User: The target is a HEPN domain-containing protein from Acidiferrobacter: MRWFNTARGDLDTARALLGLKRYAPACFHAQQAAEKAFKGLLVATGRLPKTHSIAQLLRELPEDPERHPRLVLAARLDKLYIATRYPDALPEGTDIAEAYDAKDAQEAIAVAEGTLALLQQWGGELGVPTS
The starting design is an 83-residue minibinder: SEEEERKEKLEYLLEVLENMPDVFNEPEVKIFLGIFKRLMTLEQLEELVKELKSASIEEQPLTLLIYAFEVLDEVEEEEEEEQ

Backbone model:
Amino acid sequence: MRWFNTARGDLDTARALLGLKRYAPACFHAQQAAEKAFKGLLVATGRLPKTHSIAQLLRELPEDPERHPRLVLAARLDKLYIATRYPDALPEGTDIAEAYDAKDAQEAIAVAEGTLALLQQWGGELGVPTS
Amino acid sequence: SEEEERKEKLEYLLEVLENMPDVFNEPEVKIFLGIFKRLMTLEQLEELVKELKSASIEEQPLTLLIYAFEVLDEVEEEEEEEQ
Repeated sequence: MRWFNTARGDLDTARALLGLKRYAPACFHAQQAAEKAFKGLLVATGRLPKTHSIAQLLRELPEDPERHPRLVLAARLDKLYIATRYPDALPEGTDIAEAYDAKDAQEAIAVAEGTLALLQQWGGELGVPTS
Repeated sequence: SEEEERKEKLEYLLEVLENMPDVFNEPEVKIFLGIFKRLMTLEQLEELVKELKSASIEEQPLTLLIYAFEVLDEVEEEEEEEQ
């Protein structure tokens, strides 16, 4: 439960940053929201991987063909974590602020919103305490 | 030579990244190619290429992200152990 509440906090932060036209940071927090939603579900299964990678967290979840395509979209948010947190990997002269625009941030937030809702619903089906 | 093998692997990775414009934008292609070039050994590049060739086109983006994170996680773990 605490992971899902913290994930909502990151979504709120991402929306605020979008409103300030801070698109790369908004993308980062959208990734953080989705990552924490995955961790919220995994904690209920007795696991807590130390990774920031949603793709790696996805590998730890049970296979679910109906949910998988949407979870793959969430896992692609990993590119936003990598791009914003590892500046030494950037080609010389690359400005990360120029790599992302409002459309990128809006899409990242929408994916994170859908991911949180999906994983909370799935947690309920798996008997995760809601309180 | 090892240098030629690395160059061949990196050229393949660039081609894969450029064929995913819905997943990676132009700055991101450069970022990810840079990560693979700077942080991966030849053995790691070979493993990534093998995995990409056996993966469906739909699975290729996640394969790239997982390998990028694994390399970056190794750097973080080394920093924590040195404290």
Where does it sit?

Advisor: The binder's helix 4 lays L62, L65, I66 and F69 across a target surface including A55, R76, K79 and I82. Its helix 2 reaches target A89, L90 and A99, while binder E28 forms a salt bridge with target K79. All structures and binding outcomes here are computed predictions, not measurements.

User: If we make L39Y+D73E, do we lose affinity?

Advisor: No, we gain predicted affinity. In helix 2, L39 has no stable contact, whereas Y39 rests against target A89. In helix 4, D73 only grazes target T51, but the longer E73 hydrogen-bonds to it. Binder I31 also meets target P91. Extra reach may help at either position, and both replacements enter the baseline, the best design so far.

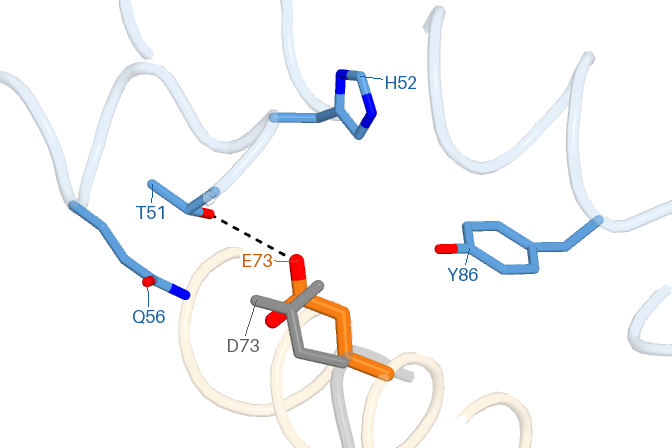
D73E is shown with the old side chain gray, the new one orange, and target T51, H52, Q56 and Y86 blue. These views use one predicted model apiece and draw its polar contacts as dashes; the text follows the consensus of the predictions, so the two can differ.

User: Is I66V+L72E neutral as far as binding goes?

Advisor: No, it's predicted to be detrimental. In helix 4, the smaller V66 loosens contact with target A55, Q56 and R59. E72 gains a backbone hydrogen bond with target Y86 but loses leucine's packing against target I82. A charge may suit that hydrophobic patch poorly, though this variant cannot separate the replacements. The baseline stands.

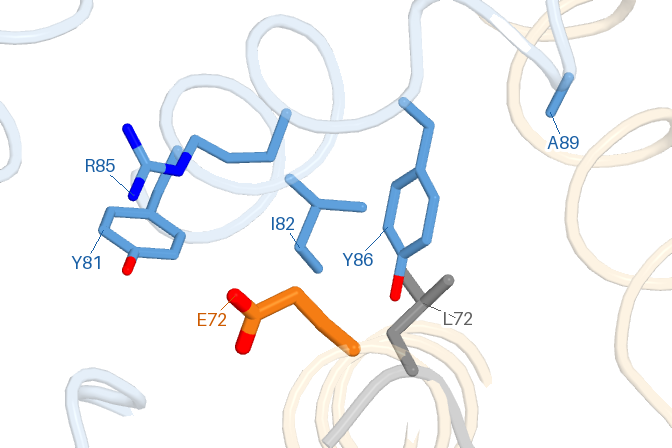
L72E is shown with target Y81, I82, R85, Y86 and A89.

User: Would E70Y make the binder better?

Advisor: Probably not; predicted binding looks about unchanged. Glutamate and tyrosine alike only brush target Q56, suggesting that this helix 4 position is peripheral. E70 stays.

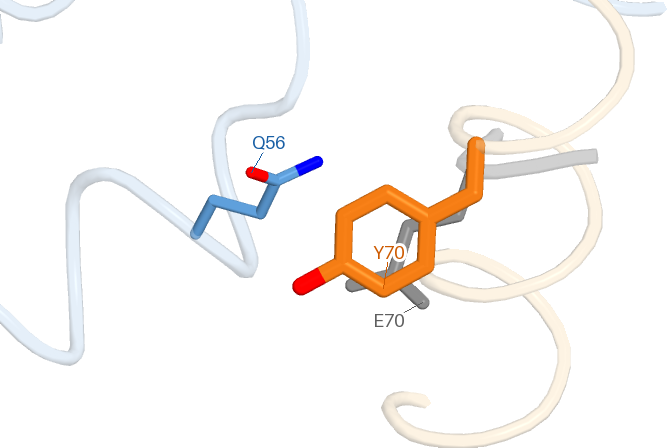
E70Y appears beside target Q56.

User: If we make E28L, do we lose affinity?

Advisor: Yes, predicted affinity falls. Leucine still lies against target K79, but cannot form glutamate's salt bridge to it or the hydrogen bond to target Y100. Those polar interactions appear to matter, so E28 stays.

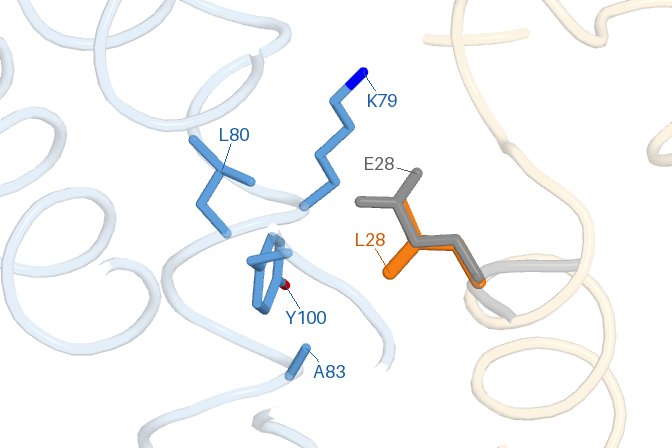
E28L is shown with target K79, L80, A83 and Y100.

User: Is F32L a neutral change?

Advisor: Yes, roughly neutral in the predictions. In helix 2, F32 sits against target K79 and I82, while leucine only skims I82. Binder I31 also loses target P91. That packing seems dispensable here, but without a gain the baseline keeps F32.

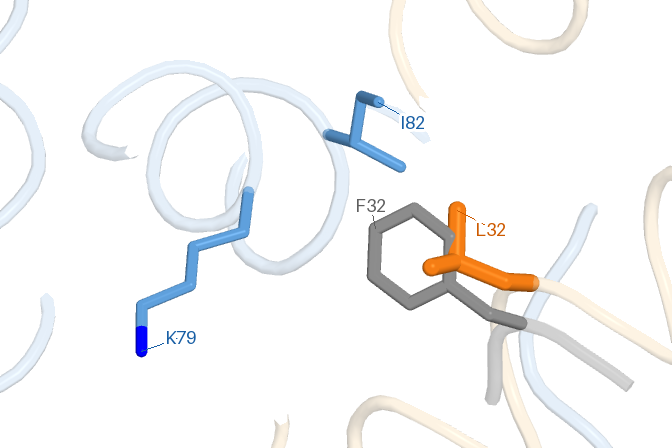
F32L appears beside target K79 and I82.

User: Would Y39M+L65V improve the binder?

Advisor: Probably not; predicted binding looks far worse. M39 gives up tyrosine's contact with target A89. L65 spans target R76, D78 and K79, whereas the shorter valine reaches only D78, and binder I66 loses target R59. Lost packing at either replaced position could be responsible, and neither replacement is kept.

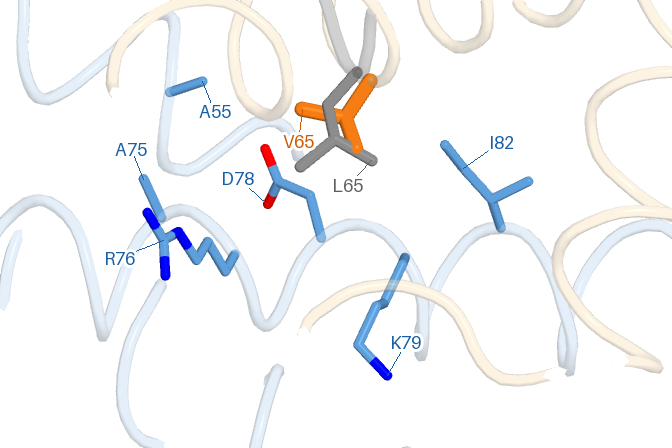
L65V is shown with target residues including R76, D78 and K79.

User: If we make I66V alone, do we lose affinity?

Advisor: No, modelled affinity rises, and V66 joins the baseline. Both side chains contact target A55, Q56 and R59, so the contacts don't explain the gain. The result does point to L72E as the likely liability in I66V+L72E.

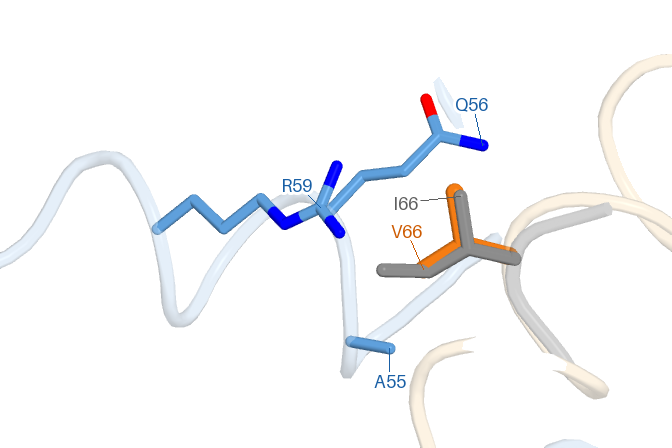
I66V appears with target A55, Q56 and R59.

User: Is L65Q+V66I neutral for binding?

Advisor: No, it's predicted to be strongly detrimental. Q65 hydrogen-bonds to the backbone of target A75 and K79 but loses leucine's packing against K79. I66 lacks valine's contact with target R59. Undoing I66V presumably costs something, and a polar amide at binder position 65 may add to that. The baseline is unchanged.

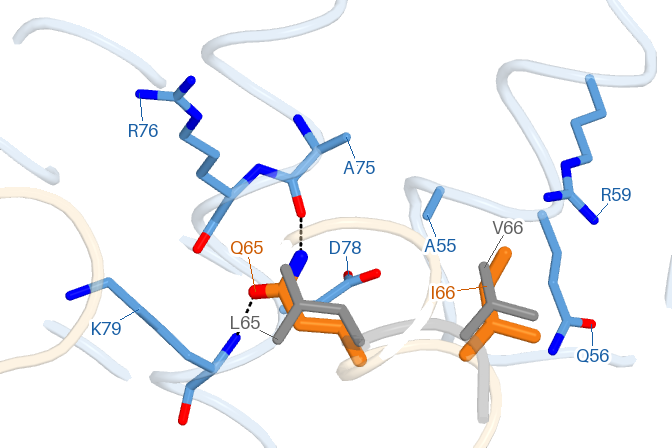
L65Q+V66I is shown with target residues including A55, R59, A75 and K79.

User: Would V66I+F69V make the binder better?

Advisor: Probably not; it looks far worse in the predictions. In helix 4, F69 contacts target H52, S53, D78, Y81 and I82, of which valine retains only S53 and I82. I66 lacks V66's contact with target Q56. The drop exceeds what undoing I66V should cost, suggesting that the ring fills space valine leaves empty. Neither is kept.

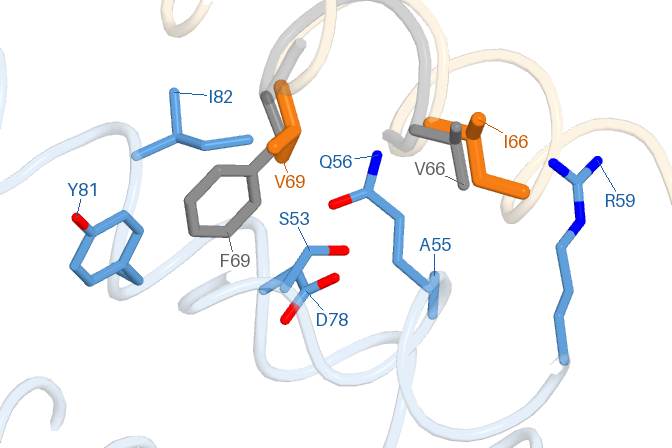
V66I+F69V appears with target residues including S53, A55, R59, Y81 and I82.

User: If we make L65Q by itself, does affinity drop?

Advisor: Yes, predicted affinity falls sharply. Glutamine again bonds to the backbone of target A75 and K79, but leucine's packing against R76 and K79 disappears, leaving D78. Burying an amide means stripping away its water, and the new bonds probably cannot repay both that and the lost packing. L65 stays.

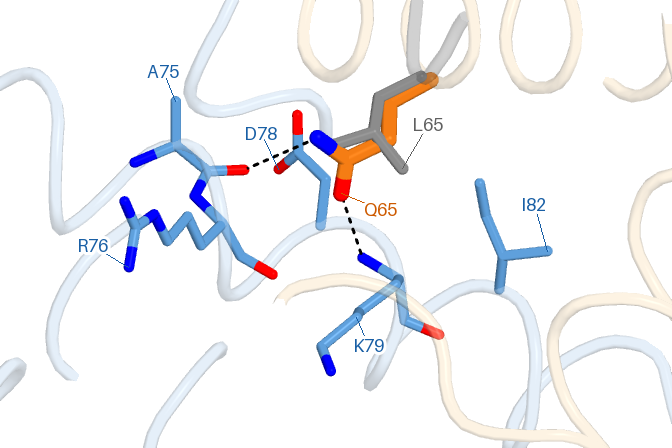
L65Q is shown with target A75, R76, D78, K79 and I82.

User: Is E28Y+L62W a neutral change?

Advisor: No, computed binding is far worse. In the baseline, E28 bonds to target K79 and Y100, and L62 nestles against target V72 and A75. The variant cannot be placed reliably on the target, so its contacts are unknown. Losing the charge or crowding in a tryptophan could each hurt, and neither is carried forward.

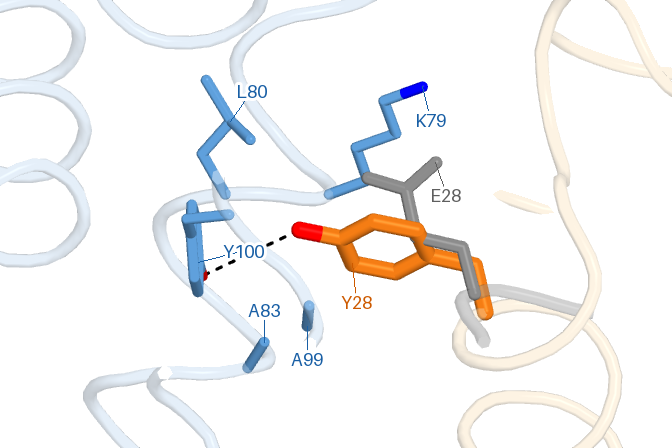
E28Y appears with target residues including K79, A99 and Y100.

User: Would F24G+F32Y improve binding?

Advisor: Probably not; the prediction is much worse. Baseline F24, in a loop, grazes target K79, while F32 lies against K79 and I82. This variant also has no trustworthy modelled placement, so contacts can't explain it. Glycine might loosen the loop, or tyrosine's hydroxyl might fit badly. Both phenylalanines stay.

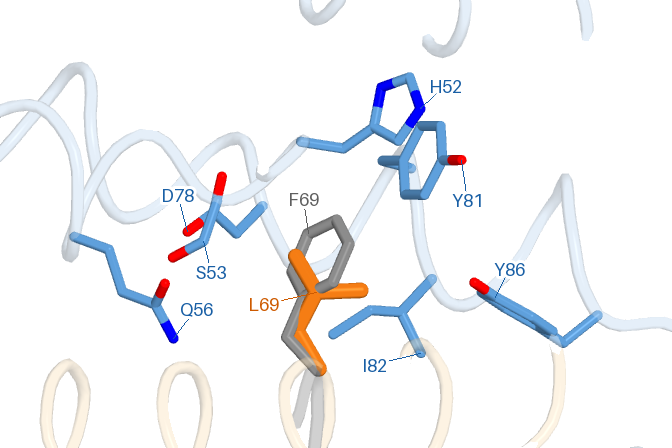
F69L is shown with target H52, S53, D78, Y81 and I82.

User: That covers F24G+F32Y, but L62I+F69L precedes it, from the same baseline. If we make that pair, do we lose affinity?

Advisor: Yes, predicted affinity falls steeply. I62 retains leucine's contacts with target V72 and A75. L69 keeps most of the ring's partners but loses target D78, while binder E73 gains a hydrogen bond to the backbone of target H52. These modest shifts don't fully explain the drop; side-chain shape may matter at either position. As with F24G+F32Y, the baseline stands.

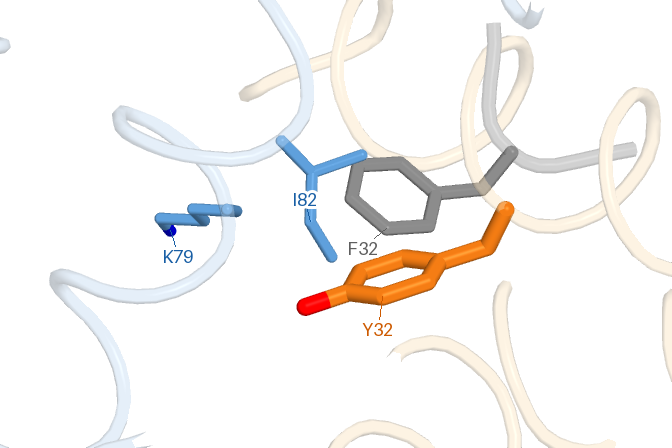
F32Y appears beside target K79 and I82.

User: Is V23A+I31Q neutral as far as binding goes?

Advisor: No, it's expected to be detrimental. In the loop, A23 keeps the backbone hydrogen bond with target K79 but loses valine's packing against target R76. In helix 2, Q31 keeps target L90, trades P91 for A83 and hydrogen-bonds to the backbone of I82. Binder Y39 loses target A89. Lost nonpolar contact may outweigh the new polar bonds, and neither replacement is kept.

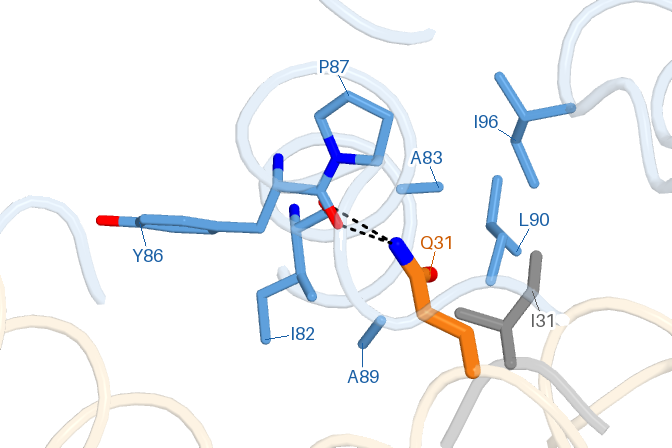
I31Q is shown with target residues including I82, A83 and L90.

User: Would P27K+A68V make the binder better?

Advisor: Probably, yes; predicted binding improves. In helix 2, K27 keeps proline's contact with target A99 and adds a salt bridge to target E98. In helix 4, A68 and V68 both just brush target I82. Binder F24, I31 and I35 gain packing, while R38 loses its hydrogen bond to the backbone of target D88. The charge pair is a plausible contributor, but it isn't isolated. Both replacements join the baseline.

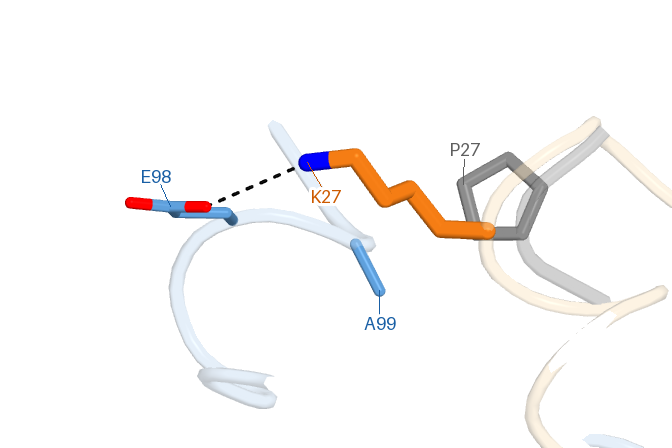
P27K appears beside target E98 and A99.

User: If we make I31V+Y39L, do we lose affinity?

Advisor: Yes, computed affinity falls. V31 retains isoleucine's contacts with target A83 and L90. Y39 rests on target Y86 and A89, whereas leucine hardly reaches Y86, and binder I35 loses target I82. Smaller side chains may weaken helix 2's fit, though either replacement could be responsible. Neither is kept.

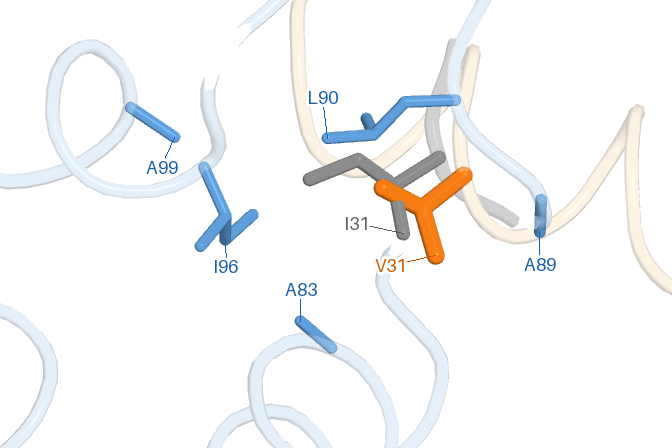
I31V is shown with target A83, A89, L90, I96 and A99.

User: Which design is best overall?

Advisor: The one carrying P27K+L39Y+I66V+A68V+D73E, predicted to bind far better than the start: SEEEERKEKLEYLLEVLENMPDVFNEKEVKIFLGIFKRYMTLEQLEELVKELKSASIEEQPLTLLVYVFEVLEEVEEEEEEEQ

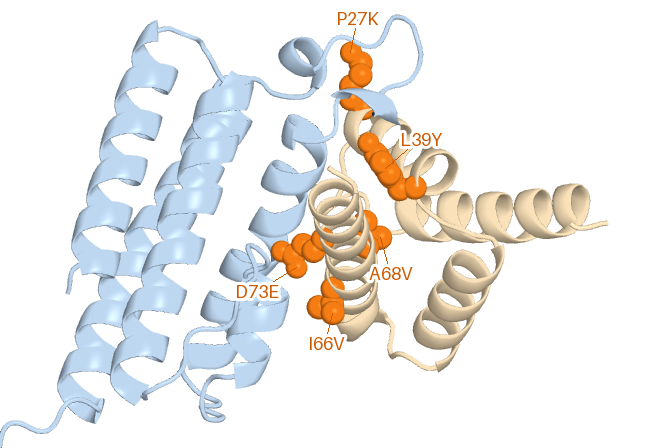
The final complex shows the target in pale blue and the binder in pale orange, with side chains that differ from the start as orange spheres.

User: What does this target want from a binder?

Advisor: The predictions favor a hydrophobic core on binder helix 4: leucine at 65 against target R76 and K79, valine over isoleucine at 66 beside target A55 and R59, and probably phenylalanine at 69 among target H52, Y81 and I82. On helix 2, they favor glutamate at 28, bonded to target K79 and Y100.

With evidence only from paired replacements, they also favor binder K27 near target E98, Y39 against target Y86 and A89, E73 reaching target T51, and nonpolar side chains at binder positions 23, 31, 62 and 72.

They disfavor glutamine at 65, removing the charge at 28, and probably shrinking 65 or 69 or charging 72. At this site, an added hydrogen bond seems a poor trade for close hydrophobic packing.